# Nanobody substitutions against a predicted DNA modification methylase

The starting design is a 113-residue nanobody that sits against a largely helical face of its target, a predicted DNA modification methylase from Gammaproteobacteria (possibly one domain of it). All structures and binding changes here are computed, not measured.

Target: MPPYADLEVYSNNPNDLSNMDYDNFKKAYFEIIKKSCDMLKDNRFACFVVGEVRDKKGNYYNFVGDTIQAFLEAGLSYYNEMILVNVCGTMPMRAATPFKGSRKIGKVHQNVLVFVKGNPKIAAEYCGDVDVYIPNEDN

Starting nanobody: DVQLQASGGGSVQAGGSLRLSCVASQNLFSFMILGWYRQVPGSQRERVALIFGGVTIYAGSVEGRFTISRDNAKNSIYLQMNNLKPEDSAVYYCRAMSPLSYWGQGTQVTVSS

This is the structural model for those sequences.
Amino acid sequence: MPPYADLEVYSNNPNDLSNMDYDNFKKAYFEIIKKSCDMLKDNRFACFVVGEVRDKKGNYYNFVGDTIQAFLEAGLSYYNEMILVNVCGTMPMRAATPFKGSRKIGKVHQNVLVFVKGNPKIAAEYCGDVDVYIPNEDN
Amino acid sequence: DVQLQASGGGSVQAGGSLRLSCVASQNLFSFMILGWYRQVPGSQRERVALIFGGVTIYAGSVEGRFTISRDNAKNSIYLQMNNLKPEDSAVYYCRAMSPLSYWGQGTQVTVSS
């Protein structure tokens, strides 16, 4: 099974503090993204793969939205989005009960967010022999 | 389900060094922010160091003295603490964030003057 962000959060996390804990995470997350973006060379793309996460009431935190906001506040522009579709595996077996009970849709995708620092035409010229773009790549 | 086990605490004289370790029960993924926090009794936990990819962030009070690192093969993160001061005395906790948090058990660090 490919790793999903929501799959890693099923452990013995103390969910009773989840909203305060998420706000604390956001502060660290925005700082890390800001520092990472400051280290990125001008006129480069940053590629970041994220999936949504639900709070204990079952609502999305808006983690994808917060990720976009973190890059925007770091001075980058939102340039492209892509959907990475994962192999369904056992998802059909696991999806029926949540949909019947709460209209939750089984998630078999991740969001690939692409941002640009500076001029996208110049950034594209640096993509001659394309290597894998990863968020916060140190060069 | 991620469980974190912190170790390496102890007593040391001021100016000394300690190395804290934190081992995860399963893979620490590259998209997680990993870190060390510390707490003195009666206070909230405070951030000491974070690592994400190749980027590190340190509290101002420890910058230049502490180094956070990770070893993906051992599912571990470390905190090398040099030139320790009495104000570094605290219970140290490791944390993995994605975006919900997983906390390790604390390990006590005591620095004598």

Numbering runs sequentially along each chain, without an antibody scheme. Binder I33 in CDR1 rests on target F25, Y29 and I32. CDR2 residues L50, F52, V55 and I57 cluster around target I32, while CDR3 residues M97 and P99 cover target F25. Binder R47 forms a salt bridge with target E31, and binder T56 and R95 hydrogen-bond to target K35 and N24, respectively.

Each mutant is built on and compared with the template, the best design so far. Substitutions always refer to the binder.

## 1. F29R, F52Q, Y102S

With F to R at position 29, F to Q at 52 and Y to S at 102, the predicted grip is looser than before. Binder F52 touches target I32 and F48, whereas Q52 keeps only I32 in a shifted pose. A polar amide may suit this hydrophobic patch poorly. Positions 29 and 102 make no stable contact either way.

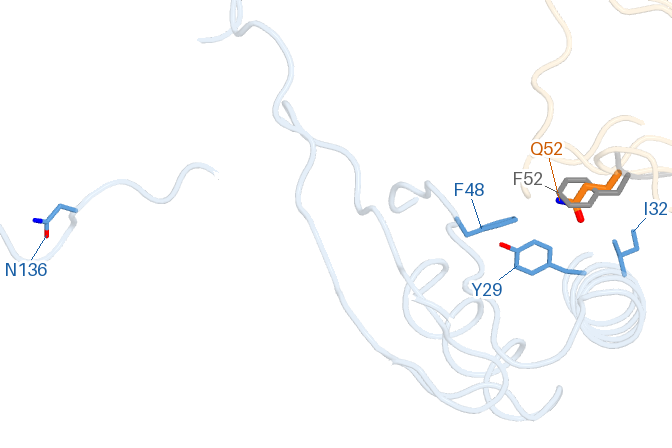
F52Q beside target Y29, I32 and F48, with the old side chain gray, the new one orange and target residues blue. Dashes in these pictures mark polar contacts in a single prediction; the description keeps to bonds found in a majority of the models.

## 2. S98G, P99T

This mutant changes S to G at position 98 and P to T at 99. In silico, affinity declines sharply. No reliable pose emerges. Binder S98 has no steady partner, but P99 nestles against target Y22, F25, V53 and F63. Removing its ring and adding glycine plausibly loosens CDR3.

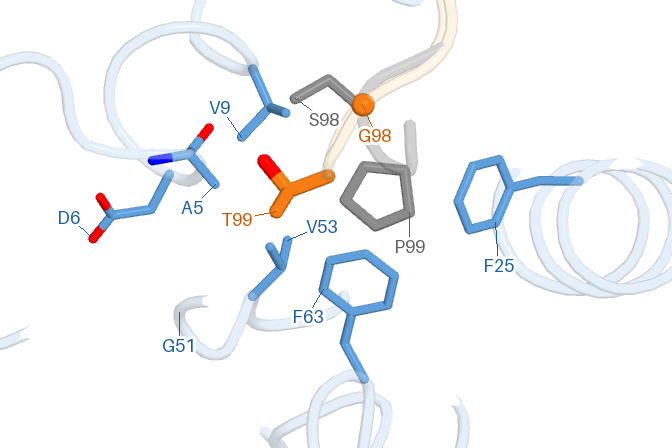
P99T and S98G, overlaid on the template's pose, near target F25, V53 and F63.

## 3. I57N, S101L

After I to N at position 57 and S to L at 101, predicted affinity seems much lower. The mutant cannot be placed confidently. Asparagine may fail to replace binder I57's nonpolar packing on target E31 and I32, and leucine puts a greasy group where S101 grazes acidic target D21.

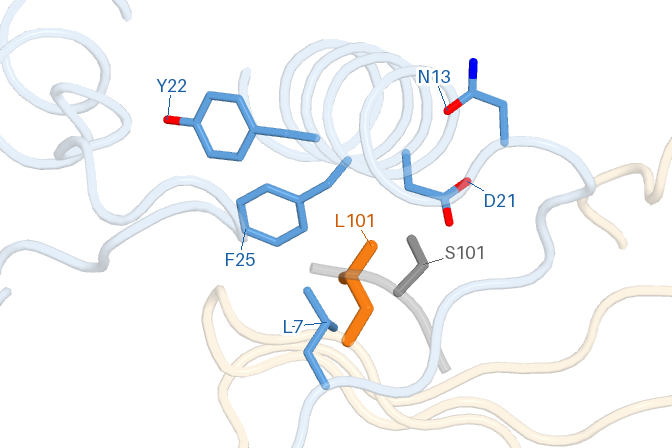
S101L near target D21, Y22 and F25.

## 4. I57F, R95S, S101R

With I to F at position 57, R to S at 95 and S to R at 101, the modelled grip is far looser. No dependable pose shows why. Phenylalanine may fit poorly against target E31 and I32, and serine is probably too short for binder R95's bond to target N24.

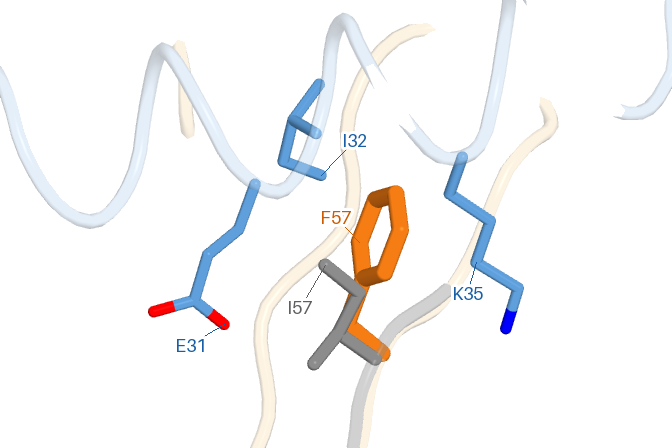
I57F, overlaid on the template's pose, beside target E31, I32 and K35.

## 5. F52I, Y102E

This mutant changes F to I at position 52 and Y to E at 102. In silico, affinity falls steeply. Its placement is uncertain. Binder Y102 has no lasting contact, so suspicion falls on position 52, where branched isoleucine may not span target I32 and F48.

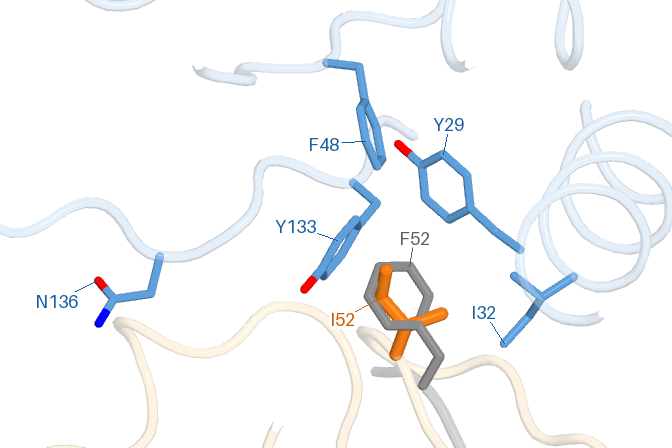
F52I near target Y29, I32 and F48.

## 6. M97D, L100F, S101Y

After M to D at position 97, L to F at 100 and S to Y at 101, computed affinity appears much lower. No convincing pose forms. Aspartate puts a charge where binder M97 covers target F25, which is probably costly. The two new rings replace residues that only brush the target.

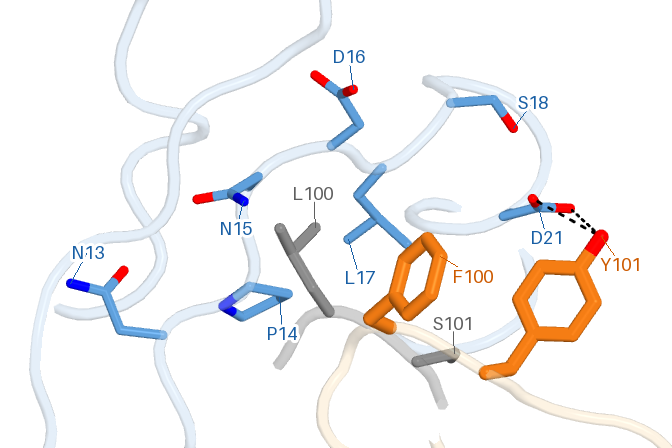
L100F and S101Y near target N13, N15, S18 and D21.

## 7. F52P, S98N

With F to P at position 52 and S to N at 98, the predicted grip is much weaker. The pose is unresolved. Proline gives up the aromatic ring that meets target I32 and F48 and may distort CDR2, while binder S98 has no regular contact to lose.

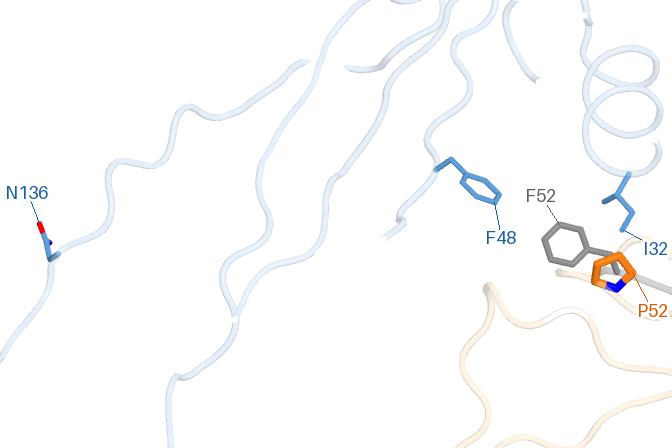
F52P beside target I32 and F48.

## 8. F52M, G54A

This mutant changes F to M at position 52 and G to A at 54. In silico, affinity improves, and it becomes the template. The pose shifts, with binder M52 meeting target Y29 and I32 instead of I32 and F48. Binder M32 gains target Y29, F48 and F63, while binder L50 leaves target I32. Flexible methionine may let CDR1 settle closer, though A54, despite having no steady contact, could contribute by shaping CDR2.

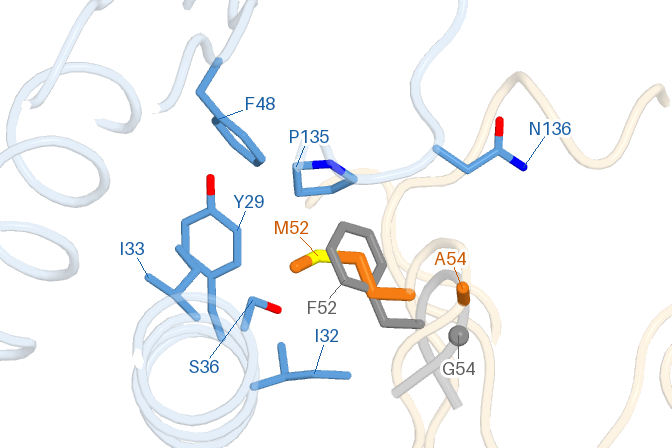
F52M and G54A near target Y29, I32, I33 and F48.

## 9. R95M, P99Y, L100P

After R to M at position 95, P to Y at 99 and L to P at 100, predicted affinity seems far below the template's. Binder M95 loses arginine's hydrogen bonds to target D21 and N24, and P100 barely reaches target V53. Y99 bonds to the target M20 backbone and lies on Y22, F25 and Y61, but gives up V53 and F63. Its bulk may drive the pose shift, in which CDR1 loses contacts with target F25, Y29 and F63.

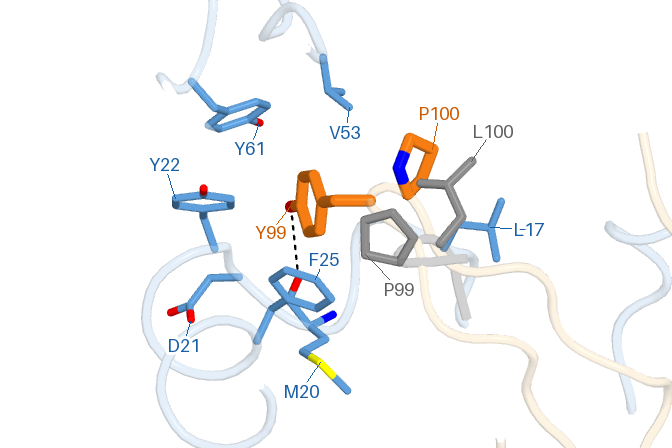
P99Y and L100P near target M20, Y22, F25, V53 and Y61.

## 10. G53N, R95K, L100P

With G to N at position 53, R to K at 95 and L to P at 100, the modelled grip is tighter, and all three carry forward in the new template. None of the new residues makes a firm contact: binder K95 drops the bonds to target D21 and N24, and P100 leaves target V53 and Y61.

The gains lie elsewhere. Binder M32 reaches target F25, binder I33 reaches target A28, and binder S101 makes a backbone hydrogen bond with target D21. Proline may brace CDR3 for that bond, but no substitution can be credited alone.

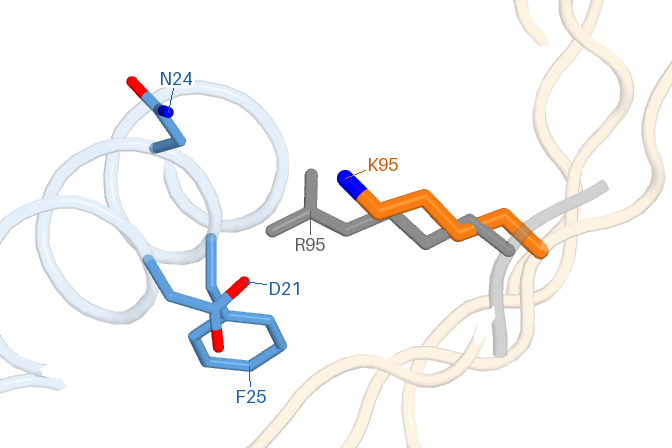
R95K near target D21, N24 and F25.

## 11. V55A, I57L, P99T

This mutant changes V to A at position 55, I to L at 57 and P to T at 99. In silico, affinity drops far below the template's. Binder A55 loses target K35 and M39, although L57 picks up K35. T99 touches target D21 and Y22 but abandons F25, Y61 and F63. The pose moves and binder S101's bonds to D21 disappear, suggesting that both loops lose their anchoring.

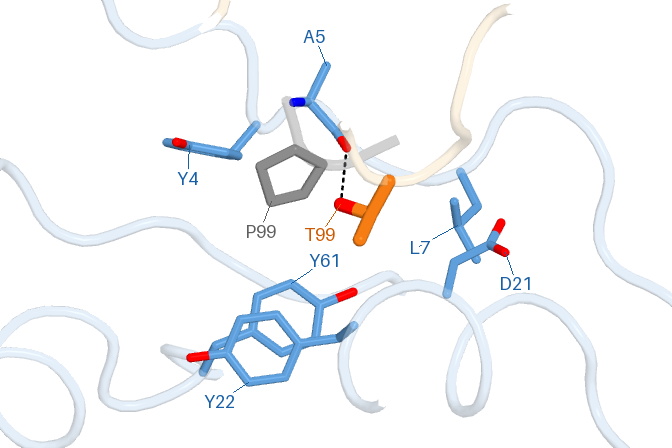
P99T near target D21, Y22 and Y61, with the template overlaid on the mutant's pose.

## 12. M97W, P99D

After M to W at position 97 and P to D at 99, computed affinity looks much lower. No trustworthy pose results. Tryptophan may crowd target F25, and aspartate brings a charge into the aromatic cluster that binder P99 occupies.

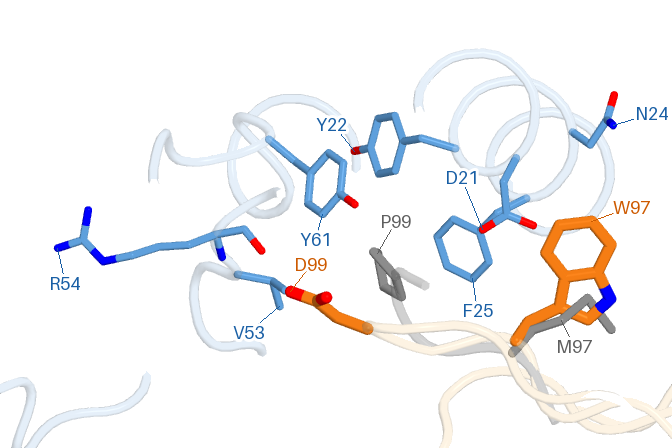
P99D and M97W, overlaid on the template's pose, near target Y22, F25 and Y61.

## 13. F29S, M52L, K95R

With F to S at position 29, M to L at 52 and K to R at 95, the predicted grip is far looser. In the template, binder M52 now reaches target Y29, I32, I33 and F48. Shorter, branched L52 keeps only the first two, and binder M32 slips off target F25 as the pose shifts. R95 gains a salt bridge to target D21 and a bond to N24, apparently too little to compensate. Position 29 still has no steady partner.

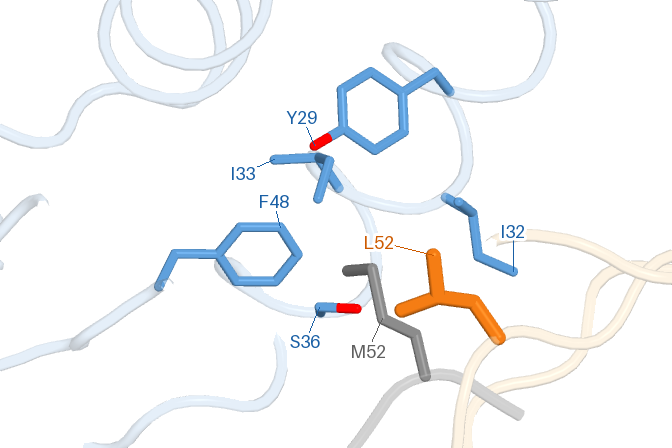
M52L beside target Y29, I32, I33 and F48.

## 14. N53L, V55F, I57P

This mutant changes N to L at position 53, V to F at 55 and I to P at 57. In silico, affinity declines heavily. No pose is credible. Phenylalanine may overfill binder V55's seat on target I32, K35, S36 and M39, and proline may disrupt the strand beside it. Binder N53 has no stable contact to lose.

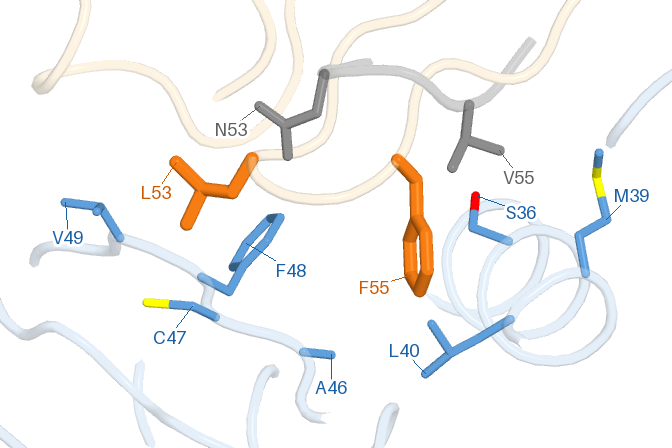
V55F and N53L near target S36, M39 and F48.

## 15. V55S, S101D

After V to S at position 55 and S to D at 101, predicted affinity seems lower. Binder S55 hydrogen-bonds to target S36 but loses I32, K35 and M39. D101 loses serine's bonds to target D21, plausibly through charge repulsion. In the shifted pose, binder M32 and I33 both leave target F25.

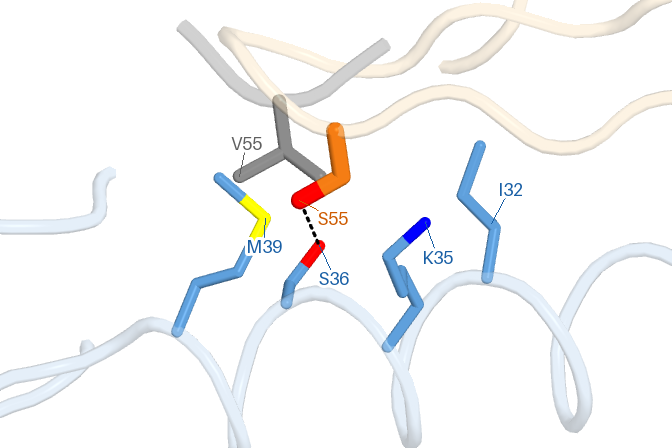
V55S beside target I32, K35, S36 and M39.

## What the target favors

The best design is mutant 10, carrying F52M, G53N, G54A, R95K and L100P. It is predicted to bind far better than the start, with moderate confidence in its interface.

Final nanobody: DVQLQASGGGSVQAGGSLRLSCVASQNLFSFMILGWYRQVPGSQRERVALIMNAVTIYAGSVEGRFTISRDNAKNSIYLQMNNLKPEDSAVYYCKAMSPPSYWGQGTQVTVSS

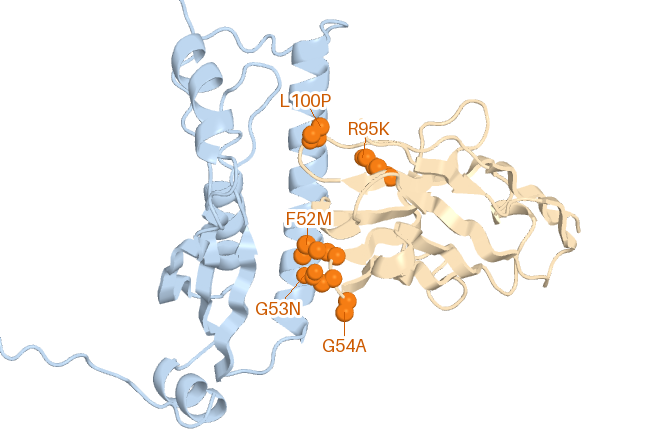
The final complex, with the target pale blue, the binder pale orange and side chains that differ from the start as orange spheres.

The predictions favor close nonpolar coverage of target F25, Y29, I32, F48 and F63. On the binder, that means M32 and I33 in CDR1, a long, flexible methionine at 52, compact branched V55 and I57, and M97 and P99 against the target's aromatic rings. At the rim, they favor a small hydroxyl at binder 101 for target D21, with the R47 salt bridge and T56 backbone bond retained. Arginine's bonds at binder 95 appear dispensable.

Because substitutions come in groups, individual preferences remain inferences. The predictions argue against replacing binder P99, putting charge or bulk at 97, resizing 55 or 57, using polar, branched or proline residues at 52, and placing an acid or a large side chain at 101.